Client: Which surface does this binder cover on its target, a cupin domain-containing protein from Actinomycetes?

Consultant: A patch of strands and adjoining loops, with several acidic side chains around a few nonpolar ones. The structures and binding outcomes we discuss are all computed, not measured.

Client: The target is MSDENTGSTGEIQLDNGVFRVTRWTIQPNGVIPMHKHEYEYVVIPMVTDAMHVRNSDGTSIVADLEAGVSYTRAAGSEHEVSNPDGTDDIVFVEVERL

The starting design, an 81-residue minibinder, is NVRLSASQRYLLRMVRLMIAELERNGRDSTKYRALLAELEDYQANGTPEAVKKAFKAIRKRFHALIAADGLRPALQRLKQQ

Modelled complex:
């Protein structure tokens, strides 16, 4: 899903049945297409940048990422995430609690 | 005058809110006002490409100042407004 002509890649670093850890990279103008999170998760930004989040209900927010400053998201969120202003990659790690 | 993206407008908003927070509490806002002046100058006088590069660089400088000044709790509070 995330590897086509989207400009984003997801690399699963760990999946032990309790935690699944994925490193995401979104190239300039790239997108992680609309997807639903089945599990609660932690986001760990690897860079300081801003990414755009468009929710399934059509609302949009800016996620203000600060490298090393983690935050959580509840299960059930459905959104698209993009790097429309980018001159460089957005990189973050997601830790899902399965 | 360059039309700003959502993330660029967000940066301006956060810098302005932090300046207001500091001044409301009688704290020195000089470094943050300097960042704001740079952002406004790029918006008024720059090209879209120059604005992209400058805003990304200034975003990093803003967060570095926030960390150095111990203002992360204040910034998080402002983000929820």
């Amino acid at each position: 899903m995330s590897d086509e002509n989207t400009g984003s890649t997801g690399e699963i670093q760990l999946d032990n049945g309790v935690f699944r850890v994925t490193r995401w990279t979104i190239q300039p103008n790239g997108v992680i297409p609309m997807h639903k999170h089945e599990y609660e998760y932690v986001v760990i930004p690897m860079v300081t940048d801003a990414m755009h989040v468009r929710n399934s209900d059509g609302t949009s927010i800016v996620a203000d990422l600060e490298a090393g400053v983690s935050y959580t998201r509840a299960a059930g969120s459905e959104h698209e995430v993009s790097n429309p202003d980018g001159t460089d990659d957005i990189v973050f790690v997601e830790v899902e609690r399965l | 005058n360059v039309r700003l993206s959502a993330s660029q407008r967000y940066l301006l908003r956060m810098v302005r809110l932090m300046i207001a927070e500091l001044e409301r509490n009688g704290r020195d806002s000089t470094k943050y006002r300097a960042l704001l002046a740079e952002l406004e100058d790029y918006q008024a006088n720059g090209t879209p490409e120059a604005v992209k590069k400058a805003f990304k660089a200034i975003r990093k400088r803003f967060h570095a100042l926030i960390a150095a000044d111990g203002l992360r709790p204040a910034l998080q509070r402002l983000k929820q407004q």

Consultant: That is our first template, the best design so far, against which a variant is judged. Replacements are always in the binder.

Client: Binder H63, in helix 3, lies against target T48 and E66 and hydrogen-bonds to D64. Is binding impaired by H to K at position 63?

Consultant: Yes, it's predicted to be impaired. No reliable placement emerges for the binder. Lysine suits the local charge but may lack the fit of the ring.

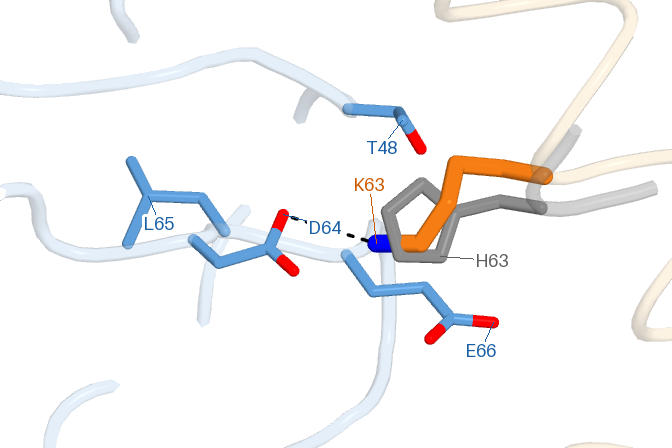
H to K at position 63 near target T48, D64 and E66, with the old side chain gray, the new one orange and target residues blue. Each close-up shows one of several predicted models, with close polar atoms joined by dashes; a bond that most other predictions lack is treated as absent in the text.

Client: R59, also in helix 3, rests on target D49. Is the variant with R to V at position 59 a weaker or stronger partner?

Consultant: Weaker, the predictions suggest. The docking is again uncertain; valine probably lacks the reach and charge for this acidic area.

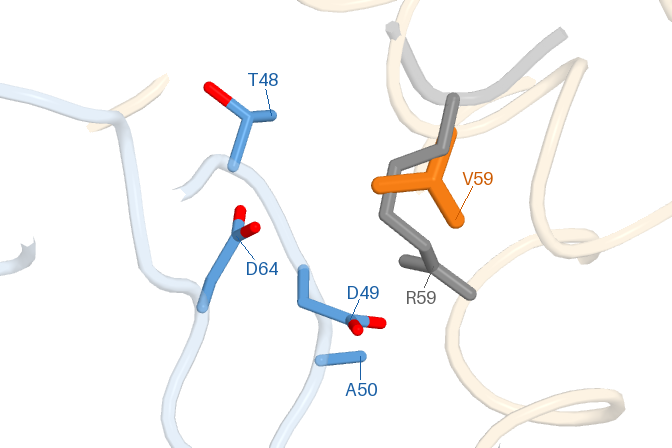
R to V at position 59, near target D49 and A50.

Client: In helix 1, A6 grazes target H52 and V62, while Y10 covers V62 and D64. Should A to L at position 6 with Y to H at position 10 be avoided?

Consultant: No, the pair boosts predicted binding and enters the template. Both new residues meet target V62, and H10 hydrogen-bonds to D64. Binder R59 gains a salt bridge to target D49, though H63 loses its hydrogen bond. Either replacement could be responsible.

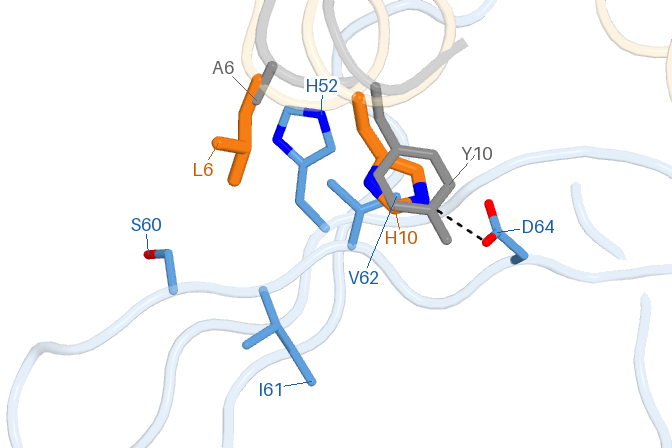
A to L at position 6 and Y to H at position 10, near target H52, V62 and D64.

Client: R72, in helix 4, forms a salt bridge with target E66 and touches V69. Is binding impaired by R to Y at position 72?

Consultant: Yes, modelled binding is impaired. Tyrosine touches both residues, but the lost charge pairing seems to matter more.

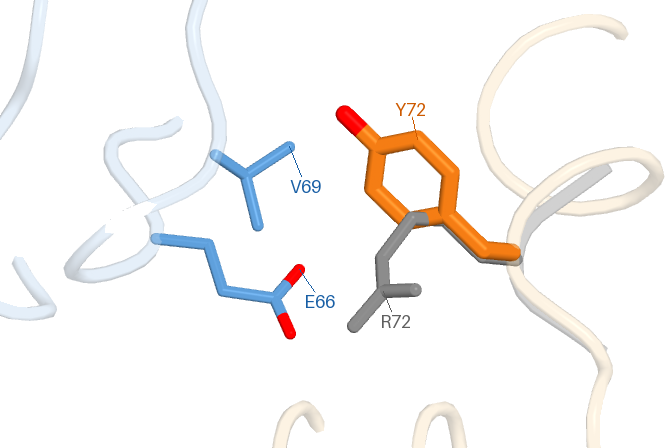
R to Y at position 72, near target E66 and V69.

Client: L22, in helix 1, has no lasting target contact; K52, in helix 3, leans on target D85 and T87. Do L to A at position 22 and K to A at position 52 make a weaker or stronger partner?

Consultant: Stronger, by prediction, so both join the template. A22 stays clear of the target and A52 only skims those loop residues, so the contacts don't explain the gain.

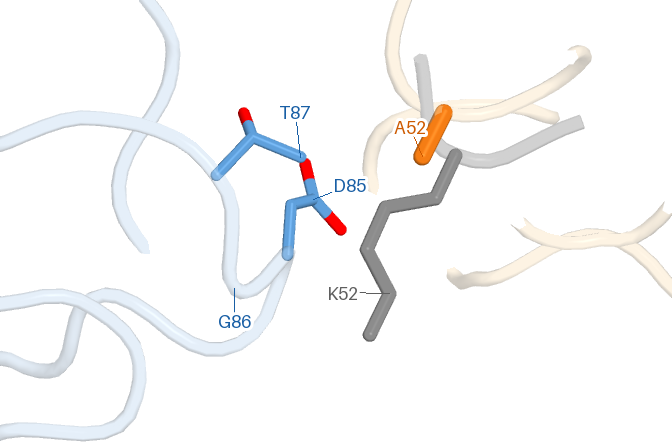
K to A at position 52, near target D85 and T87.

Client: A67, in helix 3, brushes target E66, the salt-bridge partner of R72. Should A to S at position 67 with R to E at position 72 be avoided?

Consultant: Yes, predicted binding drops sharply. S67 makes no lasting contact, and E72 sits close to target E66. Repulsion is a likely cause, though the serine may contribute.

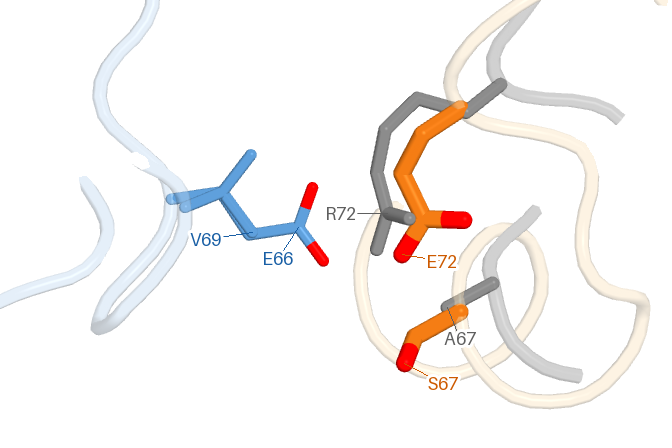
A to S at position 67 and R to E at position 72, near target E66 and V69.

Client: H10 touches target V62 and hydrogen-bonds to D64. Is binding impaired by H to V at position 10?

Consultant: Yes, it's computed to be impaired. Valine still meets target V62 but cannot hydrogen-bond to D64. Binder R59 and H63 engage that aspartate instead, apparently without compensating.

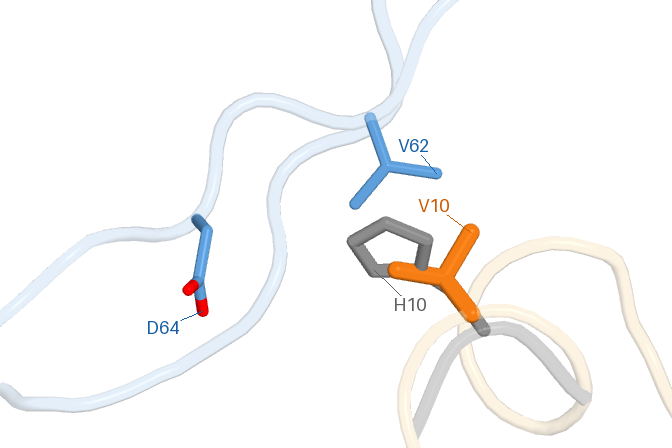
H to V at position 10, near target V62 and D64.

Client: With the same histidine contacts at stake, is H to R at position 10 weaker or stronger?

Consultant: Weaker, it appears from the model. Arginine keeps the contact with target V62 but doesn't bond to D64. Histidine's geometry may count for more here than positive charge.

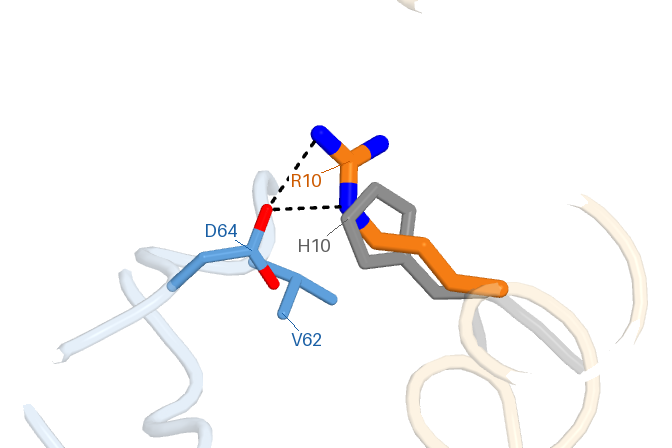
H to R at position 10, near target V62 and D64.

Client: K56, in helix 3, has a salt bridge to target D49 and touches T87. Should K to T at position 56 be avoided?

Consultant: No, it boosts expected binding and goes into the template. Threonine hydrogen-bonds to target T87, while binder K60 gains a salt bridge to target D88 and a hydrogen bond to the T48 backbone. The shorter side chain may let the helix settle against these loops.

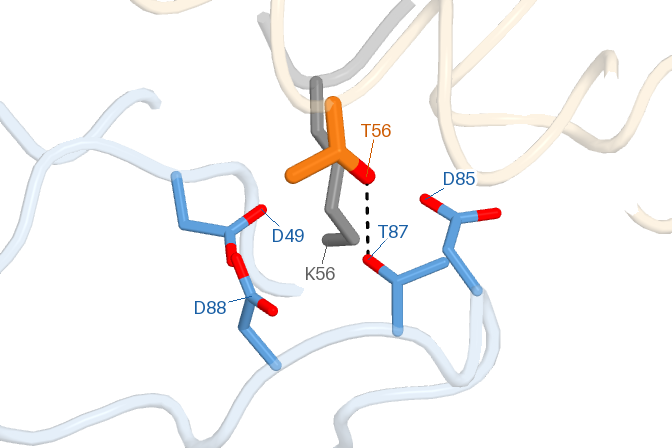
K to T at position 56, near target D49, T87 and D88.

Client: S7, in helix 1, hydrogen-bonds to target D85. Is binding impaired by S to I at position 7?

Consultant: Not at all; it's predicted to be enhanced, and the template takes I7. Isoleucine nestles against target A50, M51, H52, V62 and D85. Burying that surface plausibly outweighs an exposed hydrogen bond.

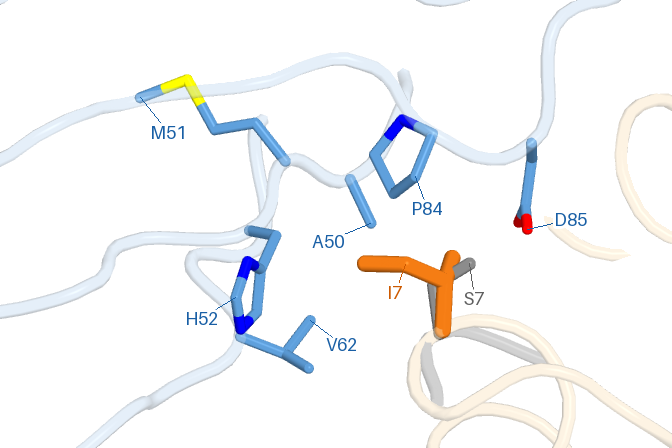
S to I at position 7, near target A50, M51, H52, V62 and D85.

Client: I7 fills that spot, while R59 lies on target D49 and A50 and now pairs with D85. Do I to V at position 7 and R to K at position 59 make a weaker or stronger partner?

Consultant: Much weaker, according to the model. V7 misses target A50 and M51, K59 pairs with D49 instead of D85, and binder T56 and K60 lose their hydrogen bonds. Both replacements shorten a side chain, and either might be to blame.

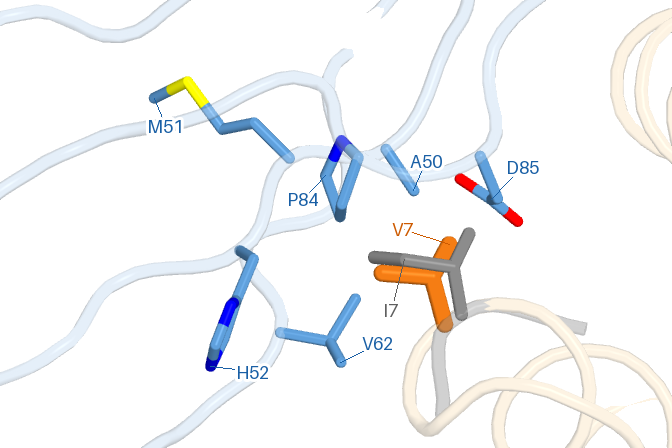
I to V at position 7, near target A50, M51, H52 and V62.

Client: L6 rests on target V62, and A52 skims D85 and T87. Should L to I at position 6 with A to V at position 52 be avoided?

Consultant: Yes, computed binding drops. I6 adds contact with target H52 and V52 presses on T87, but binder K60 loses its bond to the target backbone. The branched side chains may shift the fit.

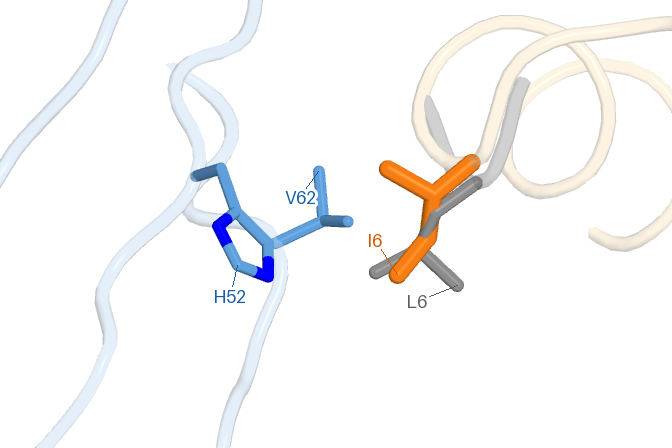
L to I at position 6, near target H52 and V62.

Client: R72 still pairs with target E66 and touches V69. Is binding impaired by R to W at position 72?

Consultant: Yes, the model has it impaired. Tryptophan spreads over target T48, D64, L65 and E66, but the salt bridge goes, and binder I7 slips off target M51 and H52. As with tyrosine, bulk seems a poor substitute for charge.

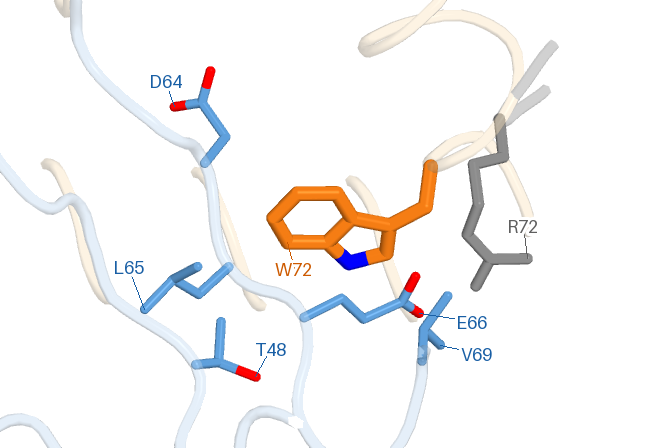
R to W at position 72, near target T48, D64, L65 and E66.

Client: I7 sits against the target's A50 to H52 strand, V62 and D85, with A52 just reaching D85 and T87. Is I to F at position 7 with A to G at position 52 weaker or stronger?

Consultant: Far weaker, by prediction, with no dependable binding arrangement. The ring may be too large, or glycine may loosen helix 3.

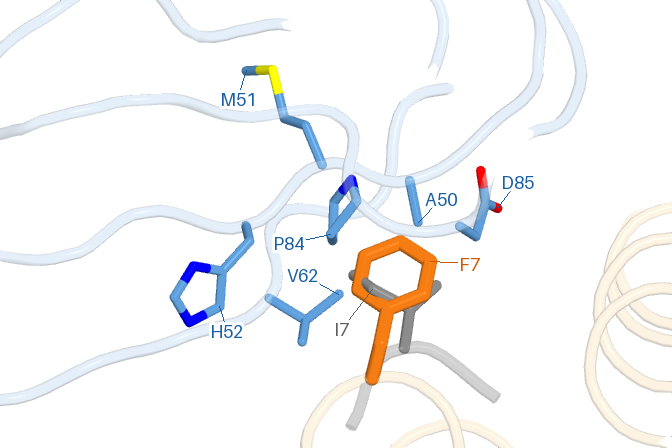
I to F at position 7, near target A50, M51, H52 and V62.

Client: M14, in helix 1, lies against target D64. Should M to D at position 14 be avoided?

Consultant: Yes, predicted binding drops steeply. The new aspartate probably repels target D64 close by, and binder H10 loses its hydrogen bond there.

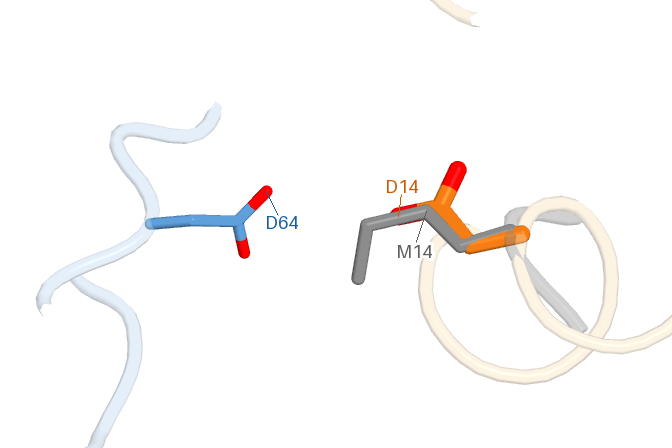
M to D at position 14, near target D64.

Client: L6 touches target V62, and K79, in helix 4, forms a salt bridge with D64. Is binding impaired by L to E at position 6 with K to Q at position 79?

Consultant: Yes, it's expected to be impaired. E6 still touches target V62 and hydrogen-bonds to H52, while Q79 hydrogen-bonds to D64. Both replacements make the binder more negative, which may suit this acidic surface poorly.

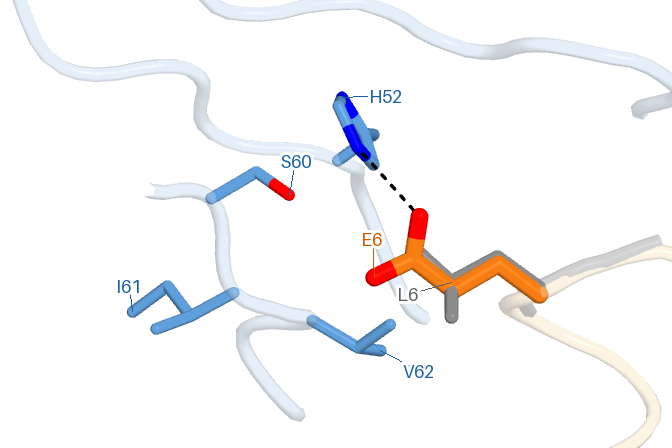
L to E at position 6, near target H52 and V62.

Client: Q8, in helix 1, only brushes target D85, as A67 does E66. Do Q to D at position 8 and A to K at position 67 make a weaker or stronger partner?

Consultant: Much weaker, the predictions indicate, and the binder's position becomes uncertain. D8 might repel target D85, or K67 might crowd the interface.

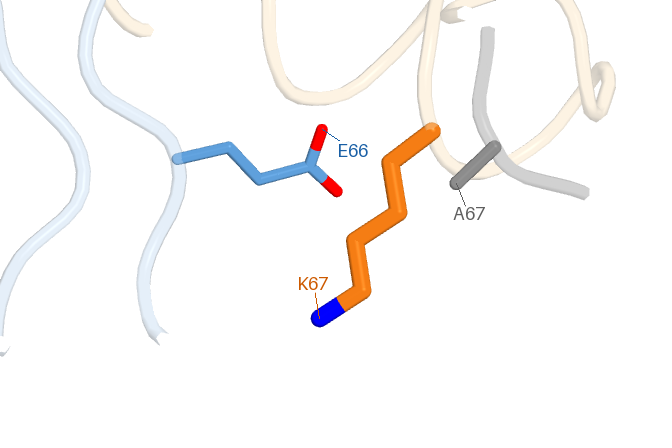
A to K at position 67, near target E66.

Client: A52 grazes target D85 and T87, and R72 holds E66 and V69. Should A to I at position 52 with R to N at position 72 be avoided?

Consultant: Yes, modelled binding falls a long way. I52 meets target D85 and N72 hydrogen-bonds to E66, but the salt bridge disappears, along with the hydrogen bonds from binder T56 and K60. Lost charge and added bulk could both contribute.

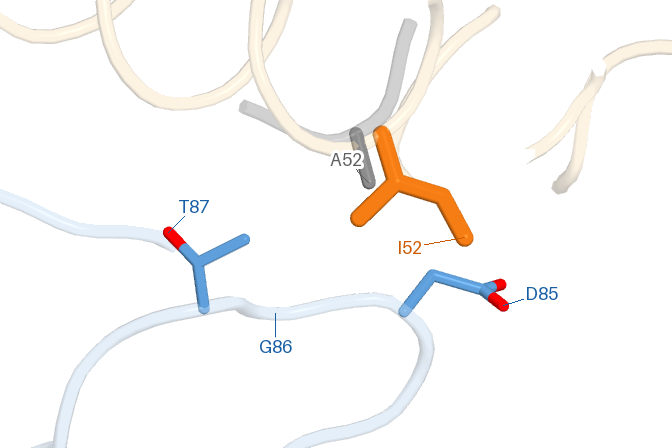
A to I at position 52, near target D85 and T87.

Client: I7 covers the patch around target A50 and V62, and A52 lightly touches the D85 loop. Is binding impaired by I to S at position 7 with A to K at position 52?

Consultant: Yes, it's predicted to be impaired. S7 regains its bond to target D85 and touches V62 but leaves A50, M51 and H52. K52 only skims the loop, and binder T56 loses its hydrogen bond. The lost packing fits the earlier gain from isoleucine alone.

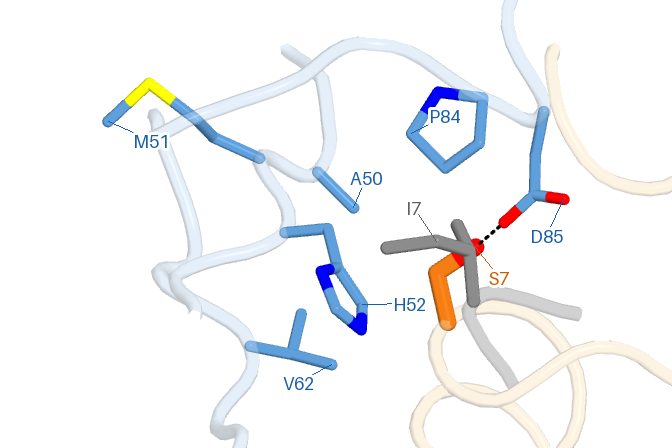
I to S at position 7, near target A50, M51, H52, V62 and D85.

Client: Which design comes out best overall?

Consultant: The template carrying L6, I7, H10, A22, A52 and T56. It is predicted to bind far better than the start, with a confidently modelled interface: NVRLSLIQRHLLRMVRLMIAEAERNGRDSTKYRALLAELEDYQANGTPEAVAKAFTAIRKRFHALIAADGLRPALQRLKQQ

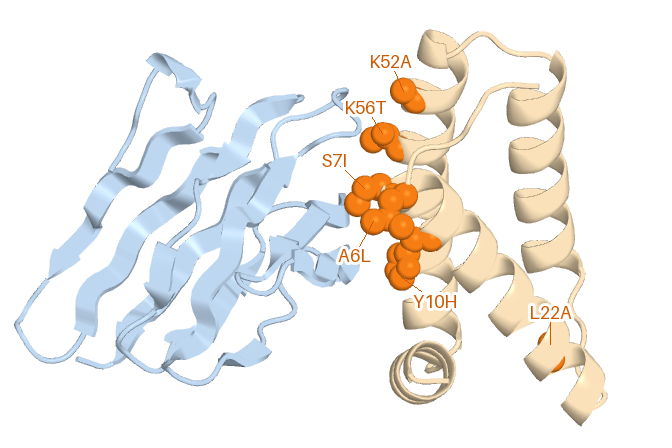
The final complex, with the target pale blue, the binder pale orange and side chains that differ from the start as orange spheres.

Client: So what does this target want from a binder?

Consultant: The predictions favor nonpolar packing surrounded by well-placed polar partners. In helix 1, that means isoleucine at 7 against the target's A50 to H52 strand and V62, leucine at 6 on V62, and histidine at 10 and methionine at 14 against D64. In helix 3, they favor a short threonine at 56 for target T87, arginine at 59 for D85, lysine at 60 for D88 and the T48 backbone, and histidine at 63 over T48, D64 and E66. Helix 4 supplies positive charges, R72 for target E66 and K79 for D64.

They disfavor acidic side chains near target D64 or E66, and uncharged ones at binder position 72, however much surface they cover. They also lean toward alanine at binder position 52, though it never changes alone.